Student: The target is a YdhG-like domain-containing protein from Caulobacteraceae.

Target sequence: MAAEPKTRPTDASVDDFLDASPPARQADARAVRDLLSEIAGAPAVMWGPSIVGFGSYSTGGAKPMDWPLLGFSPRKTELVLYFASDFPEREALLERLGKHRSAVSCVYIKRLADIDLAVLRRLAEGSAAWTRAGHTTC

Starting binder: SKEFEELRKELKEVENEEALFEALKRLEKILKASKGMSKEEIKKELEKLLEVAQEKGMEDMQHALFQELRKLN

Folding the sequences together gives this model.
Amino acid sequence: MAAEPKTRPTDASVDDFLDASPPARQADARAVRDLLSEIAGAPAVMWGPSIVGFGSYSTGGAKPMDWPLLGFSPRKTELVLYFASDFPEREALLERLGKHRSAVSCVYIKRLADIDLAVLRRLAEGSAAWTRAGHTTC
Amino acid sequence: SKEFEELRKELKEVENEEALFEALKRLEKILKASKGMSKEEIKKELEKLLEVAQEKGMEDMQHALFQELRKLN
């Protein structure tokens, strides 16, 4: 019986992964990597086969699990970025971000040229700070 | 709940990024509507969804579920 797969940090090369990603997204993906690394204060690490993650947090509770503090993945037609769904400025920032779509904690953009990079930075900063502070639902 | 069970079944049939996005939107709606459930009930349902997402390698769904579980712990 095969073990259930879990996303976890790997030794895989982030540069090799980005070099293999769709050419149209490679430049934007490298810019996002640099931005999120700066904000998280942590180097890019592959989490599973396709998440580029930065830092980590614990879900807590009786069965704690680790997940990247910030992360993104270049996809066939979009970049997906992962931001906490509940930090106070999130919705106002998304309204100013530019062209995107979102669901729960996932934010999808086609090109960095479609969005305001300063707003993206604030989204990442807000998400990281909120997650580090360990805010939970009361 | 019935809504969570239907989402879990939907996840097993997801084959592309657009279907995954729609499943994420459905999760979003279910979470907003789950005010009558206890934290423990919601956590149990999210853990069941996480098992499916992990089994199928659905990274976006895994991320969303980890964040929601963090909020409940």
């Amino acid at each position: 019986m095969a073990a259930e797969p879990k996303t976890r940090p790997t030794d895989a090369s982030v540069d090799d992964f980005l070099d293999a990603s769709p050419p149209a997204r490679q430049a934007d993906a490298r810019a996002v990597r640099d931005l999120l690394s700066e904000i998280a204060g942590a180097p890019a690490v592959m989490w599973g086969p396709s998440i580029v993650g930065f830092g980590s947090y614990s879900t807590g509770g009786a069965k704690p699990m680790d997940w990247p503090l910030l992360g993104f993945s270049p996809r066939k037609t979009e970049l997906v970025l992962y931001f906490a769904s509940d930090f106070p400025e999130r919705e106002a920032l998304l309204e100013r971000l530019g062209k995107h779509r979102s669901a729960v904690s996932c934010v999808y953009i086609k090109r960095l040229a479609d969005i305001d990079l300063a707003v993206l930075r604030r989204l990442a900063e807000g998400s990281a700070a909120w997650t580090r502070a360990g805010h939970t639902t009361c | 709940s019935k809504e969570f069970e239907e989402l879990r079944k939907e996840l097993k049939e997801v084959e592309n990024e657009e279907a995954l996005f729609e499943a994420l939107k459905r999760l979003e709606k279910i979470l907003k509507a789950s005010k009558g459930m206890s934290k423990e009930e919601i956590k149990k349902e999210l853990e069941k969804l996480l098992e499916v997402a992990q089994e199928k390698g659905m990274e976006d769904m895994q991320h969303a579920l980890f964040q929601e579980l963090r909020k409940l712990n």

Tutor: All structures and binding effects here are computed, not measured.

Student: The first design is E51S, at a binder helix 3 position with no lasting target contact. Does it bind better or worse than the start?

Tutor: Better, by prediction, so it becomes the running best. S51 makes no lasting contact either. Binder L24 gains target A103 and binder K71 loses target S85, but the contacts don't explain the improvement.

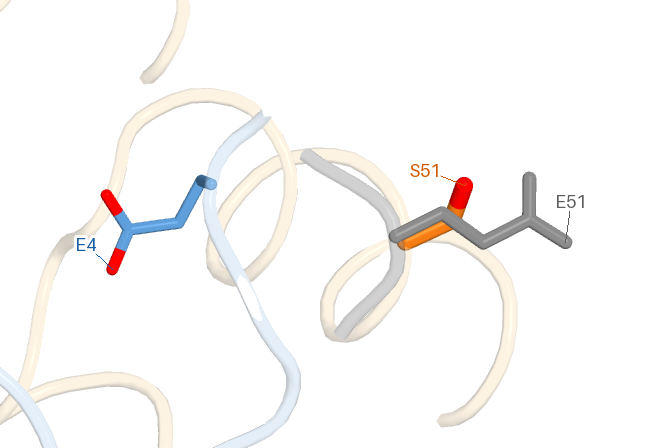
E51S near target E4, with the old side chain gray, the new one orange and the target blue. Dashes in these pictures mark polar contacts in a single prediction; the text counts only contacts that most of the models share.

Student: Next is K25A/E59H/A64F. K25, in helix 2, touches target S102 and A103. In helix 4, E59 pairs with target R75, and A64 meets target V104. If built, would this beat the running best?

Tutor: Probably not; it should fall far short. A25 loses contact, H59 loses the salt bridge, and binder L27 leaves target V104. F64 may crowd that patch, though no substitution is isolated.

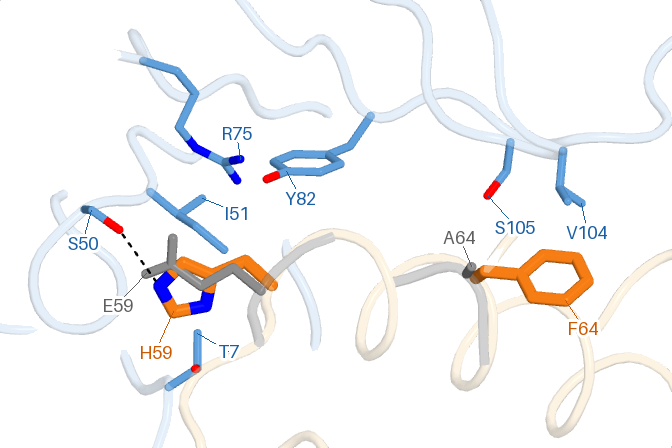
E59H/A64F with target S50, I51, R75 and V104.

Student: In L24K/Q54Y/Q67E, L24 touches target A103, Q54 grazes target M65, and Q67 hydrogen-bonds to target Y57 and S85. Is it worth synthesizing for tighter binding?

Tutor: No, predicted binding is far worse, although Y54 gains contacts near the target's N-terminus. K24 puts charge against target V104 and C106, and E67 approaches negative target D86. Either could be costly.

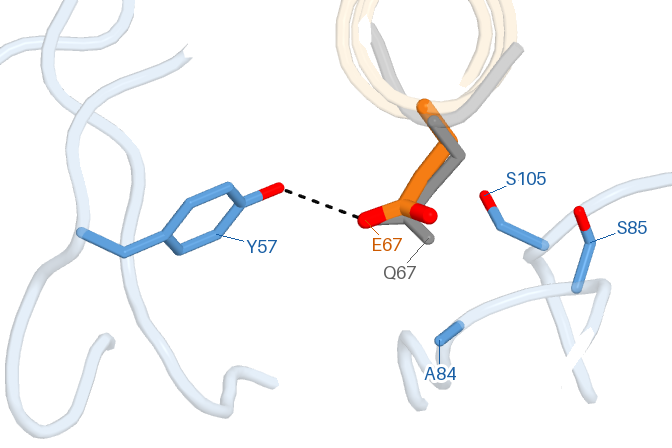
Q67E with target Y57, A84, S85 and S105.

Student: Would E17V/F21W/F66L bind less well? E17 touches target R75, F21 covers target R101 through A103 and Y108, and F66 meets target T59, M65 and W67.

Tutor: Yes, less well in the model. V17 only brushes target R101, while W21 and L66 keep the same partners, so the contacts leave the cause unclear.

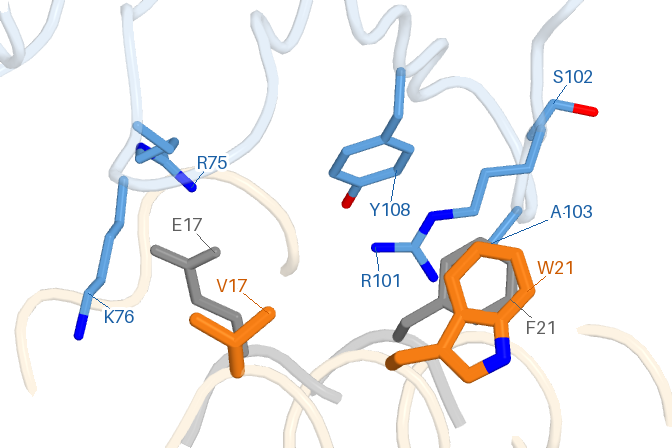
E17V/F21W with target R75, R101, A103 and Y108.

Student: Is F21R/H63I/N73L tolerated without losing affinity? Besides F21, it replaces helix 4's H63, against target W67, Y82, F83 and S105, and terminal N73, hydrogen-bonded to target T59 and G60.

Tutor: No, predicted affinity drops sharply. R21 pairs with target E78 but sits near target R101, which may repel it. I63 and L73 also give up hydrogen bonds.

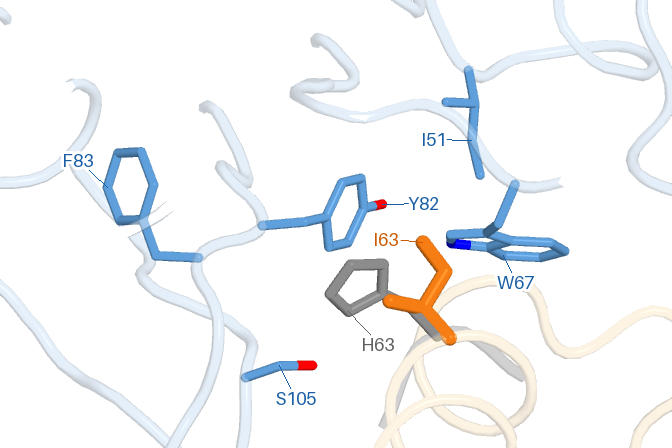
H63I with target I51, W67, Y82 and S105.

Student: H63W/Q67D/N73Q changes H63 and N73 again, plus Q67, the partner of target Y57 and S85. Better or worse?

Tutor: Better; predicted binding improves, and all three carry forward. W63 lies against target I51, W67, P68, L70, G71 and Y82, plausibly filling a largely nonpolar pocket. D67 hydrogen-bonds to target S85 despite nearby D86, and Q73 touches target G60 and T136.

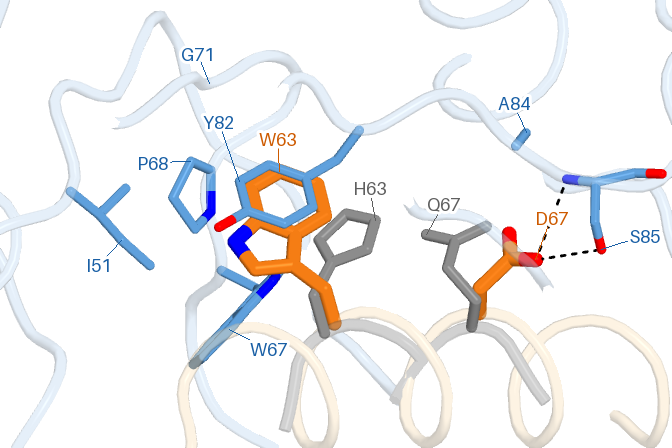
H63W/Q67D with target I51, W67, P68, Y82 and S85.

Student: In E17P/E47M/F66H, E17 now only grazes the target around R75, E47 brushes target A62, and F66 rests on target T59, M65 and W67. Would it beat the running best?

Tutor: Most likely, yes, and it takes over. P17 has no lasting contact, M47 reaches target M65 from helix 3, and H66 keeps target M65 and W67. The added nonpolar contact may help, but the credit can't be divided.

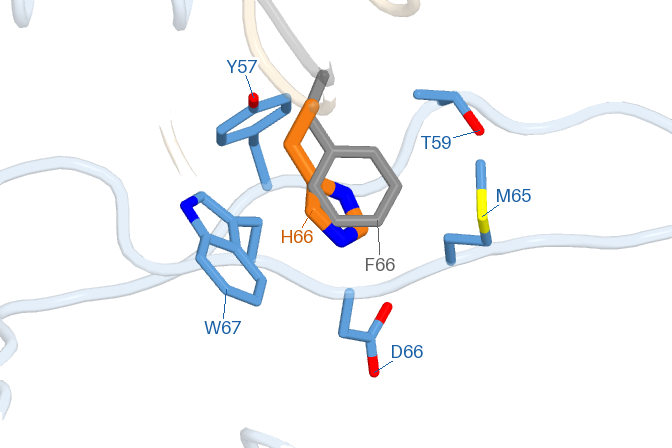
F66H with target T59, M65 and W67.

Student: Is E18W/E55K/D60Y worth making? E18 pairs with target R101, and E55 skims target E4. D60, in helix 4, pairs with target R75 and hydrogen-bonds to target Y82 and Y108.

Tutor: No, it is expected to bind far worse. Neither W18 nor K55 holds the target. Y60 hydrogen-bonds to target R75, but both salt bridges and the bonds to the tyrosines vanish, a likely cause.

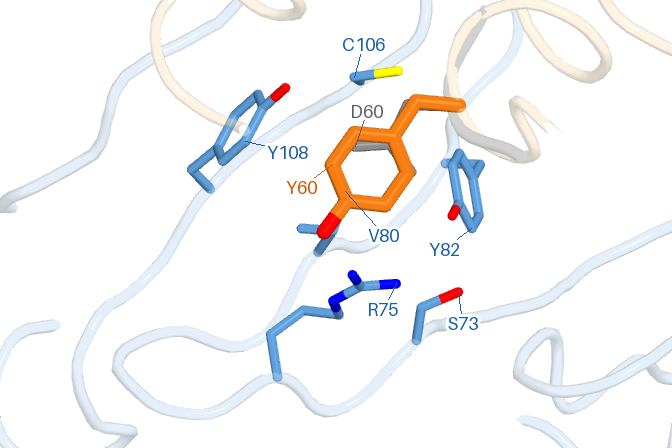
D60Y with target R75, V80, Y82 and Y108.

Student: E3, in helix 1, makes no regular target contact. Would E3L bind less well?

Tutor: No, about as well by prediction. L3 also stays off the target, which probably explains it. The running best keeps E3.

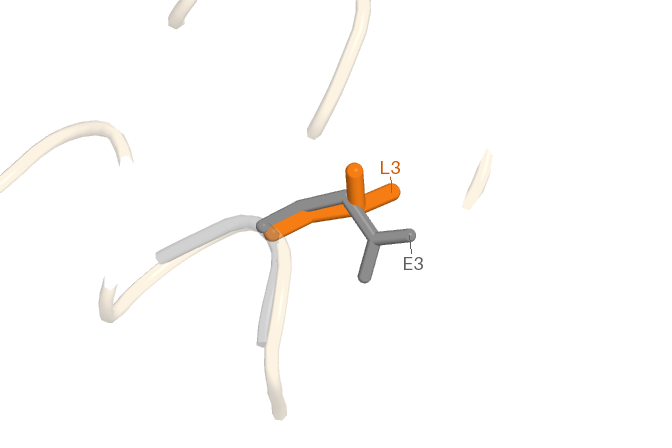
E3L, with no target residue close enough to draw.

Student: Is L27K/L50I/A64M tolerated? L27 and A64 both rest against target V104, and L50 grazes target M65.

Tutor: No, much of the predicted affinity is lost. I50 meets target M65 and M64 keeps target V104, but K27 disengages, and binder E18 and F21 lose target R101. As with A64F, added bulk may displace helix 2.

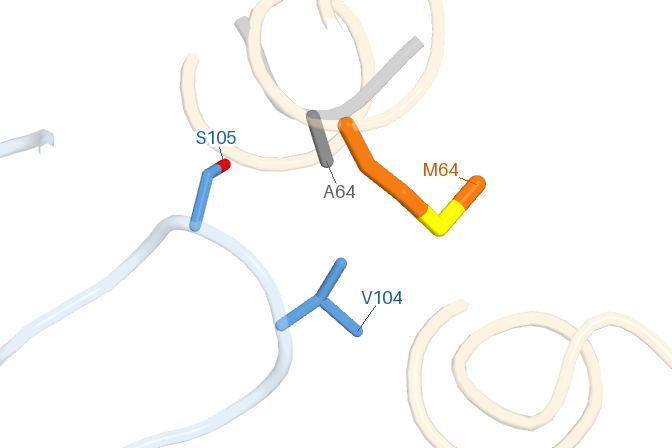
A64M with target V104 and S105.

Student: R70, in helix 4, lies against target Y57 and T131, pairs with target D86 and hydrogen-bonds to the target's H135 backbone. Is R70L better or worse?

Tutor: Worse; modelled binding drops. L70 keeps target Y57 and T131 but loses both polar interactions. As the only substitution, it suggests arginine's charged tip matters.

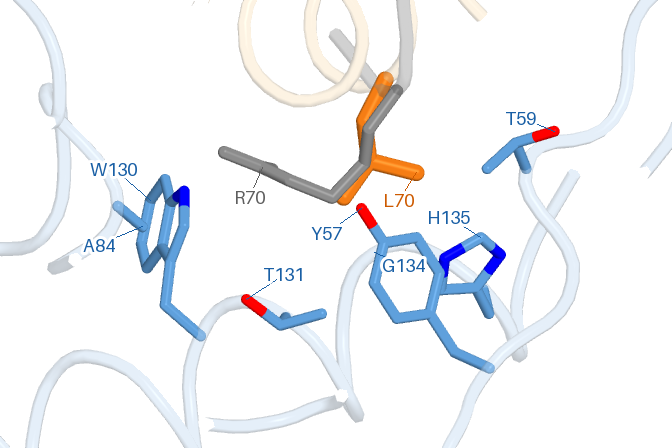
R70L with target Y57, T131 and H135.

Student: K25E/E28R/D60G changes K25, on target A103, E28, hydrogen-bonded to the target's V104 backbone, and D60, paired with target R75. Would it outdo the running best?

Tutor: Probably not; it is predicted to fall far short. E25 keeps its contact, but R28 loses the hydrogen bond and G60 hardly reaches the target. Losing D60's polar network is again a suspect, and glycine may also weaken the helix.

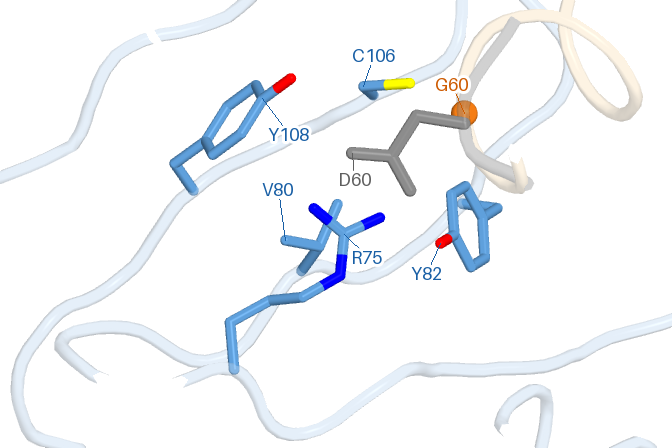
D60G with target R75, Y82, C106 and Y108.

Student: Does L24V/G57I/D67M merit synthesis? L24 now touches target V104 and C106, loop residue G57 has no stable partner, and D67 hydrogen-bonds to target S85.

Tutor: No, it is predicted to bind worse. V24 meets target A103 and V104, I57 reaches target K6 and P49, and M67 touches target A84 and S105. Perhaps these don't repay the lost bonds to target S85.

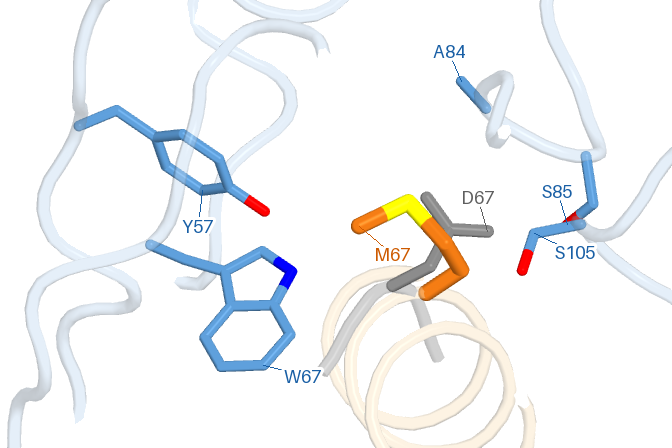
D67M with target A84, S85 and S105.

Student: Would L20E/E59D/K71A weaken binding? L20 is off the interface, E59 engages target S50, I51 and R75, and K71 contacts target S85, D86 and T137.

Tutor: No, computed binding is about even, and the running best stays. E20 has no lasting partner, D59 keeps only target I51, and A71 keeps a backbone bond to target T137. The lost contacts may contribute little, unless effects cancel.

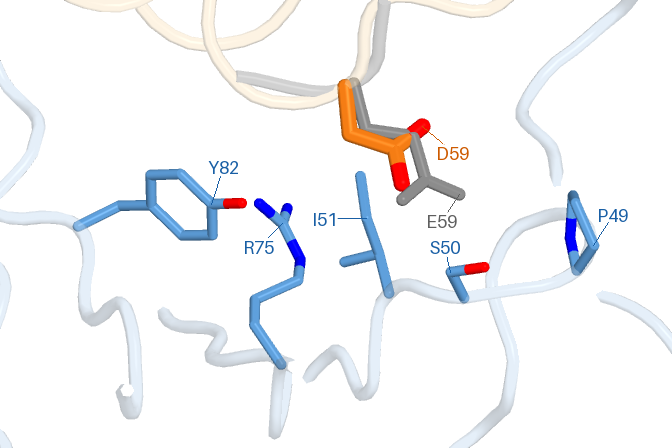
E59D with target S50, I51 and R75.

Student: H66F/D67T/K71E replaces H66, on target M65 and W67, and two partners of target S85. Is affinity preserved?

Tutor: No, predicted affinity falls. F66 regains target T59, but T67 no longer hydrogen-bonds to target S85. E71 bonds to target W130 yet approaches target D86, which loses its salt bridge to binder R70. Repulsion there may contribute.

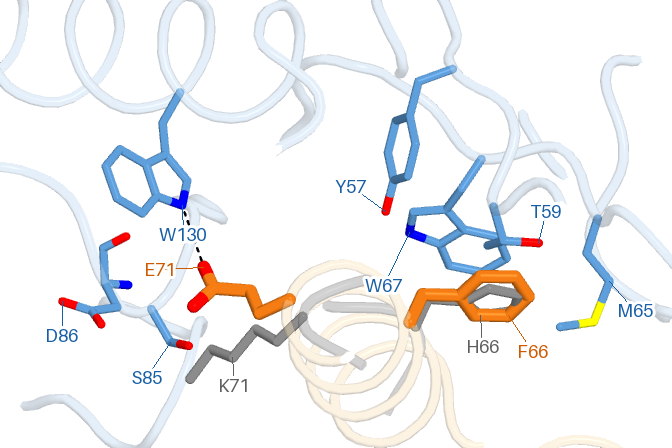
H66F/K71E with target T59, M65, W67, D86 and W130.

Student: Terminal Q73 now touches target T59. Is restoring asparagine with Q73N better or worse?

Tutor: Neither; the prediction is about the same, so Q73 stays. N73 only skims target S58 through G60 and T136. This suggests the earlier gain from H63W/Q67D/N73Q owes more to position 63 or 67.

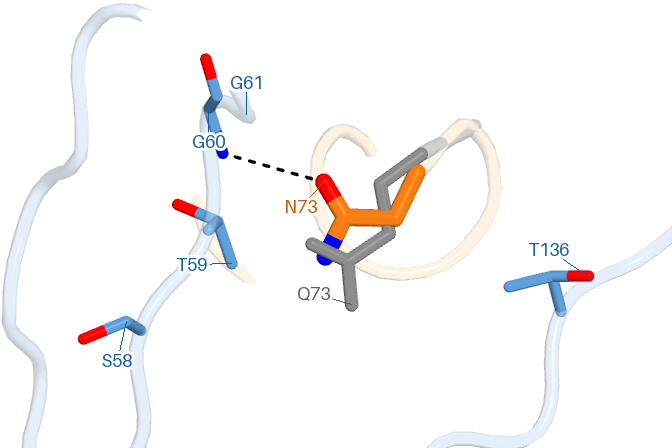
Q73N with target S58, T59, G60 and T136.

Student: Which design is best overall?

Tutor: The one carrying E17P/E47M/E51S/H63W/F66H/Q67D/N73Q. It is predicted to bind far better than the start, with a confidently modelled interface.

Final binder: SKEFEELRKELKEVENPEALFEALKRLEKILKASKGMSKEEIKKELMKLLSVAQEKGMEDMQWALHDELRKLQ

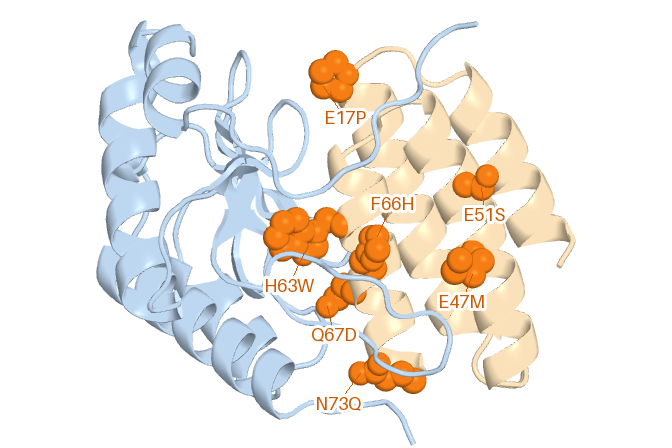
The final complex, with the target pale blue, the binder pale orange and changed side chains as orange spheres.

Student: What does this target want from a binder?

Tutor: The predictions favor an interface carried by helices 4 and 2. In helix 4, that means tryptophan at 63 beside target W67 and Y82, aspartate at 60 for target R75, Y82 and Y108, and arginine at 70 for target D86. They also favor a small residue at 64 and a hydrogen-bond acceptor at 67 for target S85. In helix 2, they favor phenylalanine at 21 against target Y108, with leucines at 24 and 27 around target V104.

They disfavor positive charge at 21, 24 or 27, bulk at 64, glutamate at 71, and losing binder D60 or R70. Of these, only R70 is tested alone; the rest are inferred from combined substitutions.